# A minibinder against a Sphingomonas DUF6973 domain

The starting design was a helical minibinder of 94 residues, set against a largely helical surface of a DUF6973 domain-containing protein from an unclassified Sphingomonas.

Target: MTEMENMVRRHPMETYRAWRLAEDSKAAVEERFPREERWNGPGDAYRHLRWNFAMTQSIGKEAAEAYADSHEADGGQPANEREMDLRNNRLGRAMAVDPRFQSLMPDAAAELALRKGWLHGLQR

Starting design: MLTEEERRRLVRLANRSHTSFIELLEELFKRRGEPLRADIGKLRAIKDRLVRAYARNISDEVLDEFFLEVIAAVGMTTDEIVGLLKEQFREAWK

Predicted complex (target, then binder):
């Protein structure tokens, strides 16, 4: 029985929300970035931050971290790329609880991070 | 405070993700060799009604009702709900 299976059985509504926000973040990236920037580029960094920001707003920081970590554990990416993804995840969650940013829409938070140069791993 | 453009974007994303939810639910039952135990048109009507409600009140709670109404309409067991959510979560990152 996987950690994902345990989370879903204990908290199906949280899982539904985490899924919905991941899907929303994927769609937002598809609308915002050309295809070549979505994989291991600015779009990928944007998507990770947006998802974690939105999850923290919806289900709380601790649950958001659990879903994001579970996802990264299942990936086949090189360790350095995974580390950058974890940093962007962490940044999104941190912004979502910061009084300066916590009221932003997820897209606005991700755009701000992009404009300010806060996203990690853009030179992959 | 949401601008009109932000509201329209949120509603568009919600409609897209919940249309995908219904399609993946249908595909899950098909892969298991089982007919979906609800009329697909009814599920789409639930989505349309709740996305319209979401347009009037942007909140997680409005969209939670979509999930609850769909699992009730299909009559899903706990194991089926778990299987659906695991597959939906895997698909969202493809």
């Amino acid at each position: 029985m996987t950690e994902m299976e345990n989370m879903v059985r204990r908290h199906p509504m949280e899982t539904y929300r985490a899924w919905r926000l991941a899907e929303d973040s994927k769609a937002a990236v598809e609308e915002r970035f050309p295809r070549e920037e979505r994989w291991n580029g600015p779009g990928d960094a944007y998507r990770h931050l947006r998802w974690n920001f939105a999850m923290t707003q919806s289900i709380g920081k601790e649950a958001a971290e659990a879903y994001a970590d579970s996802h990264e554990a299942d990936g086949g990416q090189p360790a350095n790329e995974r580390e950058m993804d974890l940093r962007n995840n962490r940044l999104g969650r941190a912004m979502a609880v910061d009084p300066r940013f916590q009221s932003l829409m997820p897209d606005a938070a991700a755009e701000l991070a992009l404009r300010k140069g806060w996203l990690h791993g853009l030179q992959r | 405070m949401l601008t009109e453009e932000e509201r329209r974007r949120l509603v568009r994303l919600a409609n897209r993700s919940h249309t995908s939810f219904i399609e993946l639910l249908e595909e899950l039952f098909k892969r298991r060799g089982e007919p979906l135990r609800a009329d697909i048109g009814k599920l789409r009507a639930i989505k349309d009604r709740l996305v319209r409600a979401y347009a009037r009140n942007i909140s997680d709670e409005v969209l939670d009702e979509f999930f609850l109404e769909v699992i009730a309409a299909v009559g899903m067991t706990t194991d089926e709900i778990v299987g659906l959510l695991k597959e939906q979560f895997r698909e969202a990152w493809k």

Binder helix 1 ran along the target from Y16 to E31 and reached M105 and D107. Helix 3 offered D60 and D64 to the target's arginines and laid F67 against its M13 and Y16. Helix 4 covered the target's V8, T15 and W19, with binder F89 and W93 near target W51.

All structures and binding effects described here, however plausible, were computed and not measured. Each trial was compared with the parent sequence, the best design up to that point.

## The surface around target Y16 and W19

Trial 1 changed R to Y at position 9, S to A at position 17 and Q to L at position 88. Once these mutations were introduced, the predicted interaction strengthened. Y9 gave up salt bridges to target E31 and D107 but hydrogen-bonded to D107, while A17 lost serine's hydrogen bond to target D24. L88 kept the contact with target W19, whose indole ring may have suited a nonpolar neighbor. No mutation could be credited alone, and all three were carried forward.

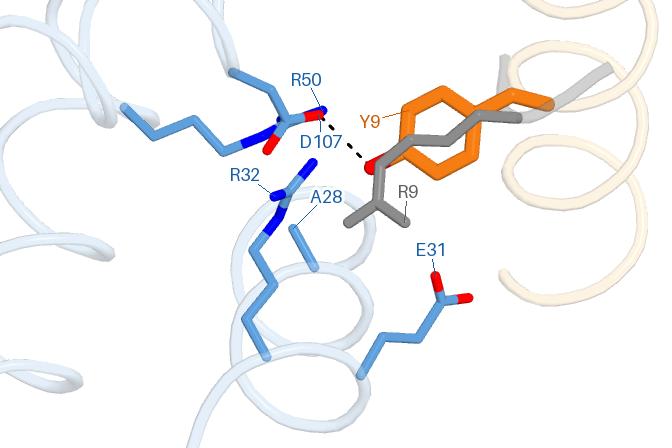
R to Y at position 9 near target E31 and D107, with the old side chain gray, the new one orange and target residues blue. The close-ups each come from a single predicted structure, whose polar contacts are dashed; a bond that most other predictions lack is treated as absent in the text.

Trial 2 changed L to N at position 2, D to F at position 64 and F to L at position 66. In this variant, predicted recognition was about equal to the parent's. N2 let go of target M105, and L66 lost a marginal contact with target Y16. F64 traded a salt bridge to target R17 for broader nonpolar contact with P12, M13 and Y16, perhaps an even exchange. The parent was retained.

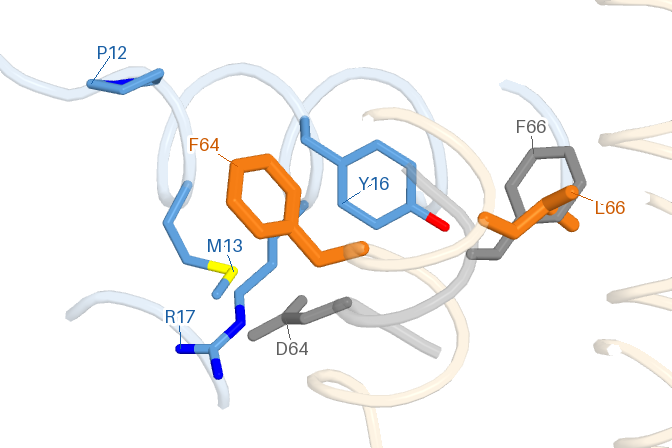
D to F at position 64 and F to L at position 66, with target P12, M13, Y16 and R17.

The binder in trial 3, with L to R at position 13, L to Y at position 85 and F to Y at position 89, roughly matched the parent in predicted binding. R13 hydrogen-bonded to the backbone of target D24 but approached the like charge of R50. Y85 reached target W19, and Y89 shifted from target W51 and its neighbors to A18 and W19. Both helix 4 sites apparently tolerated tyrosine, but nothing was carried forward.

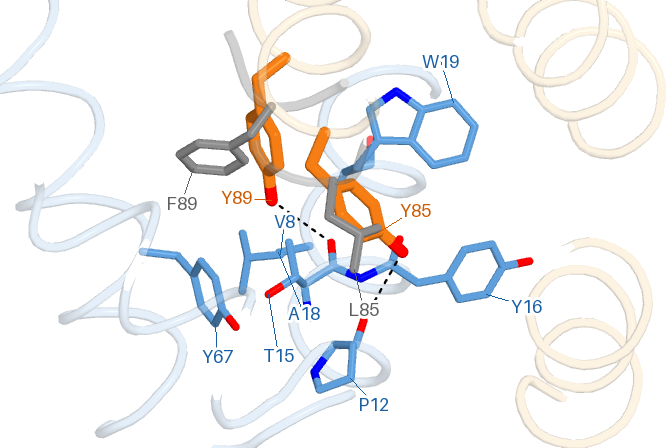
F to Y at position 89 and L to Y at position 85, among target V8, T15, Y16, A18 and W19.

## Helix 3 and its flanking helices

Trial 4 changed E to Q at position 61, F to W at position 67 and K to L at position 86. Here the mutations sharply lowered predicted binding, and the binder could not be placed reliably. In the parent, E61 and K86 had only grazed the target, whereas F67 had rested on target M13 and Y16. Tryptophan may have been too bulky there.

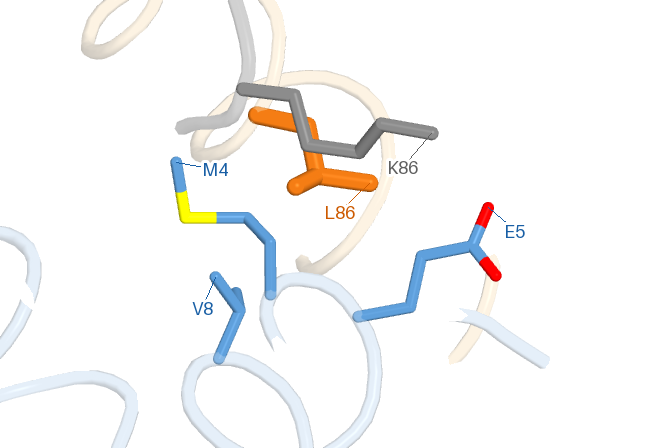
K to L at position 86, with target M4, E5 and V8.

Once trial 5 introduced E to K at position 6, Y to D at position 9 and D to T at position 60, the predicted interaction weakened greatly. No dependable complex emerged. On the old geometry, D9 would have faced the like charge of target D107, and T60 could not have kept the salt bridges to target R17 and R20. Binder E6 had touched target M105.

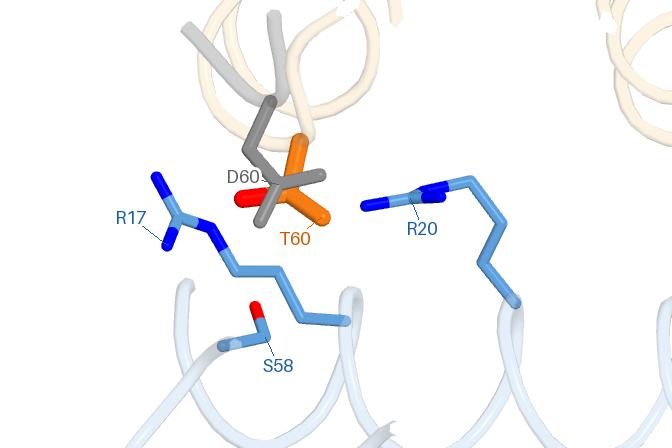
D to T at position 60, laid onto the parent's pose beside target R17, R20 and S58.

In the trial 6 variant, with R to K at position 16, L to D at position 63 and F to E at position 89, predicted recognition was far poorer. Its placement was uncertain. Binder R16 had paired with target E30, L63 had lain against target R20, and F89 against target W51. Putting carboxylates at the latter two sites probably carried a heavy desolvation cost.

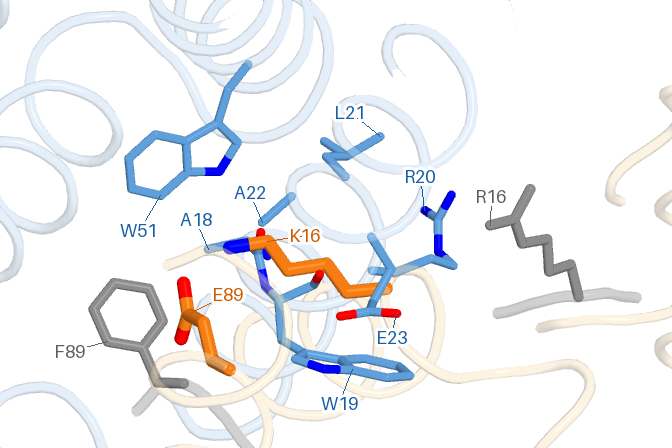
F to E at position 89 and R to K at position 16, laid onto the parent's pose near target W19, E23 and W51.

## The charged stretch from target R17 to D24

The binder in trial 7, with L to K at position 13, A to L at position 17 and F to W at position 21, was predicted to underperform the parent badly. K13 stayed on target D24 but neared the positive R50, as arginine had without evident harm. W21 kept the contacts with target Y16 and W19. L17 pressed on target W19, R20 and E23, which alanine had only brushed, and binder Y9 lost target D107. Crowding may have displaced helix 1.

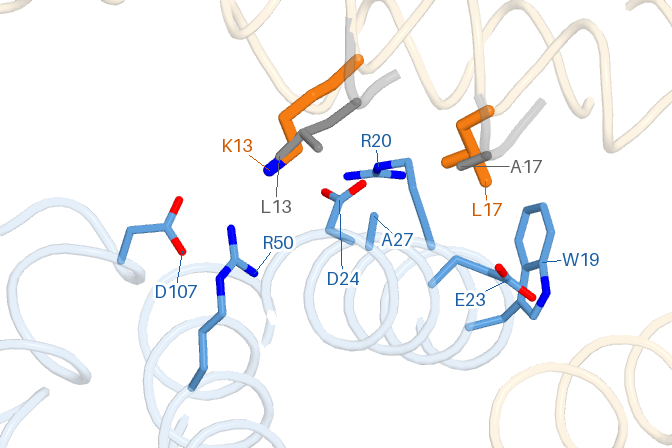
A to L at position 17 and L to K at position 13, with target W19, R20, E23, D24 and R50.

Trial 8 changed D to T at position 60, V to L at position 82 and K to H at position 86. Here predicted binding fell steeply. L82 added contact with target P12, and H86 settled against target M4 and E5. T60, however, lost the salt bridges to target R17 and R20 and the hydrogen bond to S58, plausibly outweighing those gains.

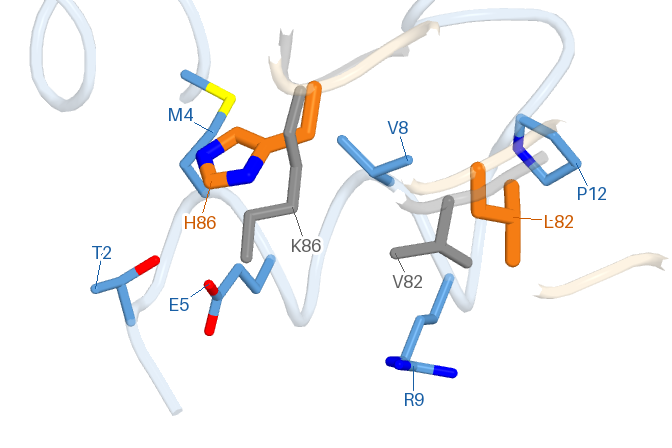
V to L at position 82 and K to H at position 86, with target M4, E5, V8, R9 and P12.

Once trial 9 introduced D to P at position 60, L to H at position 88 and E to D at position 91, the predicted interaction became much weaker. The binding geometry was unresolved. Proline removed the charge that had faced target R17 and R20, and histidine put a more polar group where leucine had met target W19. Binder E91 had only skimmed target E23.

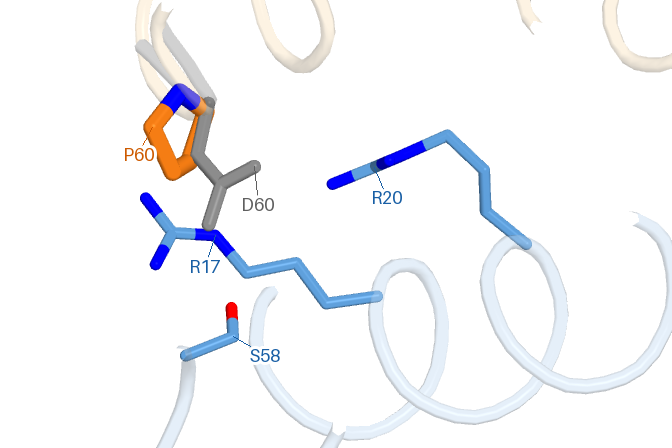
D to P at position 60, laid onto the parent's pose beside target R17, R20 and S58.

In the trial 10 variant, with L to I at position 13, E to V at position 61 and D to S at position 79, predicted recognition was much poorer. No trustworthy arrangement was found. Binder L13 had touched target D24, E61 had lain near target R17, and D79 had paired with target R9. Losing two acids beside arginines may have mattered, as may adding β-branched residues to helices.

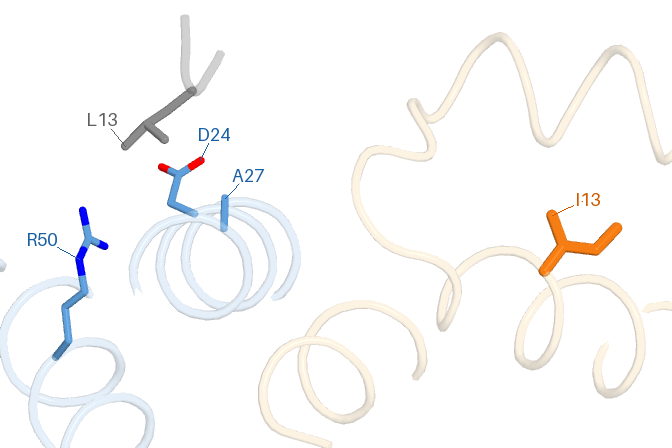
L to I at position 13, laid onto the parent's pose near target D24, A27 and R50.

## The periphery and the aromatic contacts

The binder in trial 11, with N to E at position 15, L to K at position 50 and E to L at position 87, was predicted to outbind the parent. None of these positions held a lasting contact with the target before or after, so any effect was presumably indirect. Elsewhere, binder R16 gained a salt bridge to target E23, L88 a backbone hydrogen bond to target W19, and F89 a contact with target T15 while leaving Y67 and H71. This variant became the parent sequence.

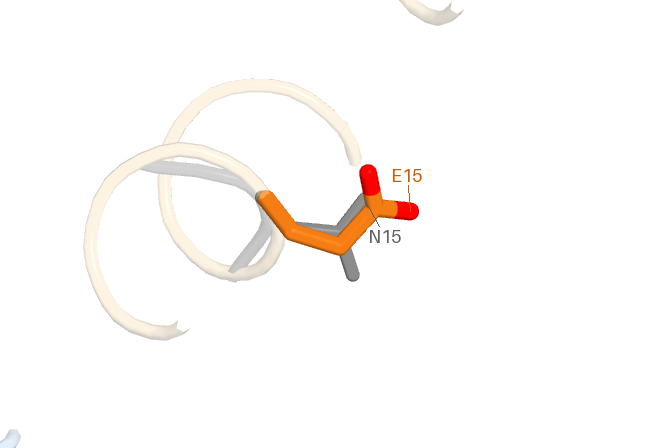
N to E at position 15, with no target residue near enough to be drawn.

Trial 12 changed Y to V at position 9, F to H at position 67 and L to Q at position 68. Here predicted binding dropped markedly. V9 no longer reached target M105 or D107. H67 left target M13 and Y16 for P12, and Q68 also left M13. The smaller or more polar side chains appeared to give up nonpolar contact in two separate regions.

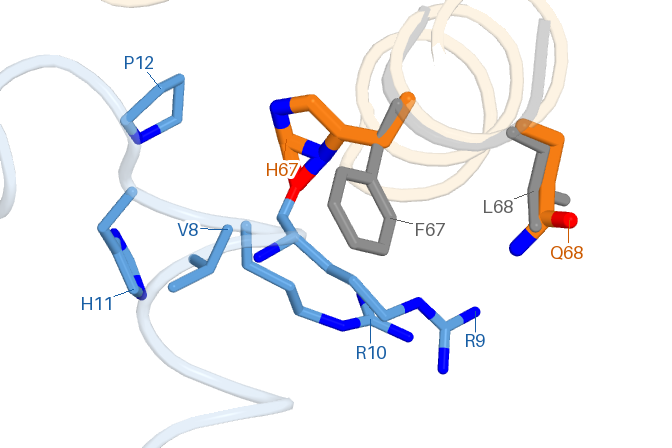
F to H at position 67 and L to Q at position 68 near target R9 and P12, with the old binder laid onto the new pose.

Once trial 13 introduced F to Y at position 67, L to F at position 85 and W to M at position 93, the predicted interaction persisted almost unaltered. Y67 kept target M13 and Y16, and F85 extended to target W19. M93 held target W51 and H71, exchanging R47 and H48 for A22. Sizeable, largely nonpolar replacements seemed acceptable, though the parent was kept.

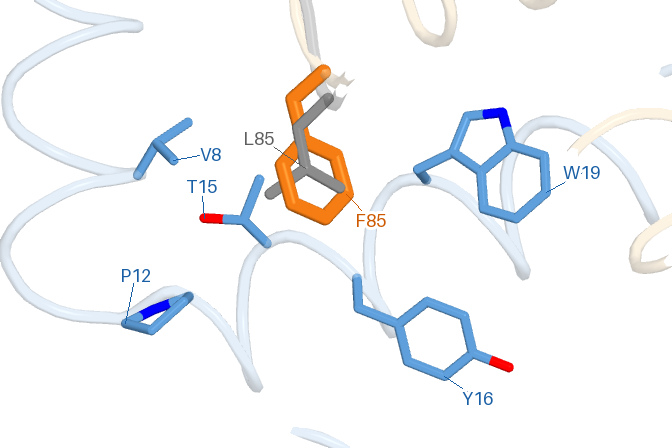
L to F at position 85, among target V8, P12, T15, Y16 and W19.

## The neighbors of target Y16

In the trial 14 variant, with A to R at position 17, E to P at position 61 and L to E at position 85, predicted recognition was far below the parent's. The complex could not be modelled with confidence. Arginine probably crowded the space alanine had filled by target W19 and E23. Proline removed a salt bridge to target R17 and may have strained helix 3, while glutamate brought charge to leucine's seat on target V8, T15 and Y16.

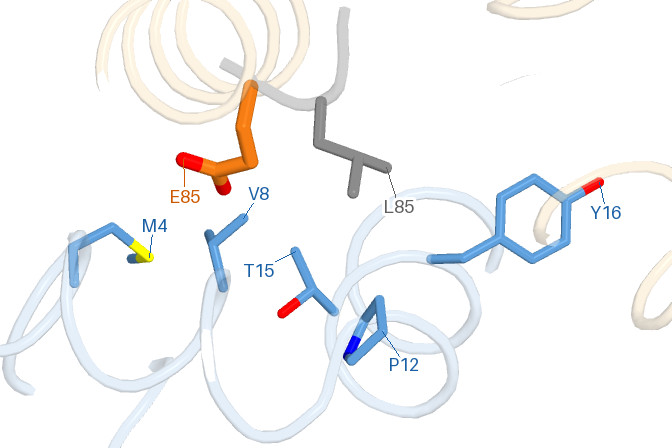
L to E at position 85, with target V8, P12, T15 and Y16.

The binder in trial 15, with H to L at position 18, V to I at position 62 and A to K at position 72, approximately matched the parent in predicted binding. L18 lost histidine's hydrogen bond to target Y16 and its contact with R20, while positions 62 and 72 remained off the interface. Binder D60 also released target R17 and S58, so these contacts seemed dispensable in this setting. The parent stood.

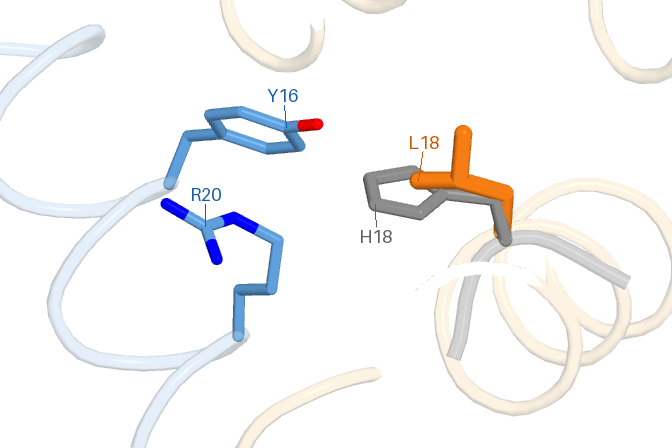
H to L at position 18, with target Y16 and R20.

Trial 16 changed D to F at position 64, F to N at position 67 and F to Q at position 89. Here the mutations greatly lowered predicted binding, leaving no credible placement. F64 had been tolerated in trial 2, so suspicion fell on the amides. They replaced rings that had covered target M13 and Y16 from position 67, and T15, A18, W19 and W51 from position 89.

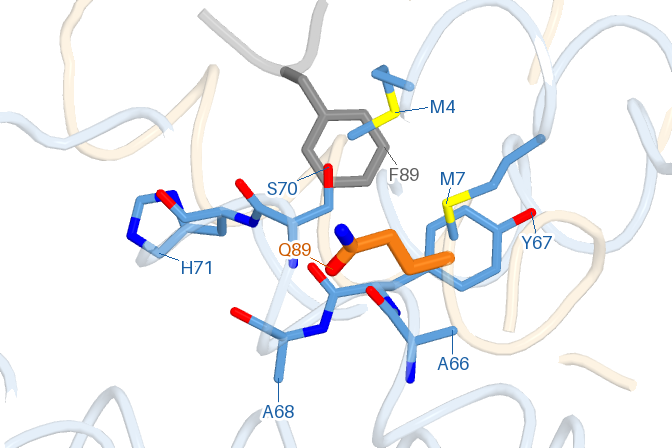
F to Q at position 89, laid onto the parent's pose near target M4, Y67 and H71.

## The interface as a whole

The best design was that of trial 11, which also carried the mutations of trial 1. It was predicted to bind far better than the starting design, with a confidently modelled interface.

Final design: MLTEEERRYLVRLAERAHTSFIELLEELFKRRGEPLRADIGKLRAIKDRKVRAYARNISDEVLDEFFLEVIAAVGMTTDEIVGLLKLLFREAWK

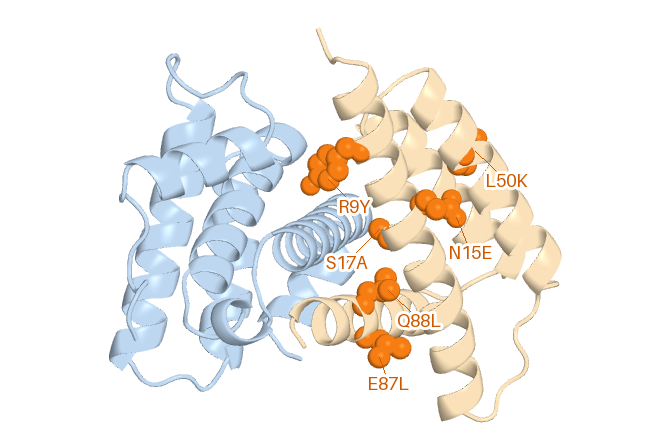
The final complex, with the target pale blue, the binder pale orange and side chains that differ from the start as orange spheres.

Because mutations always came in groups, preferences at single positions remained inferences. The predictions favored a nonpolar center: F or Y at binder position 67 against target M13 and Y16, L or an aromatic ring at 85 against V8, T15 and Y16, L at 88 against W19, and F or Y at 89. Either W or M served at 93, beside target W51. On helix 1 they favored a small residue at 17 and tyrosine at 9, within reach of target D107.

Around that center, the predictions favored complementary charges. Binder D60 faced target R17 and R20, E61 faced R17, D79 faced R9, and binder R16 faced target E23 and E30. Every variant that replaced one of these fared much worse in the models, whereas D64 could be exchanged. The predictions argued against charged or small polar side chains at 63, 67, 85 and 89, tryptophan at 67, bulk at 17, and removing the acids that met the target's arginines from positions 60, 61 and 79.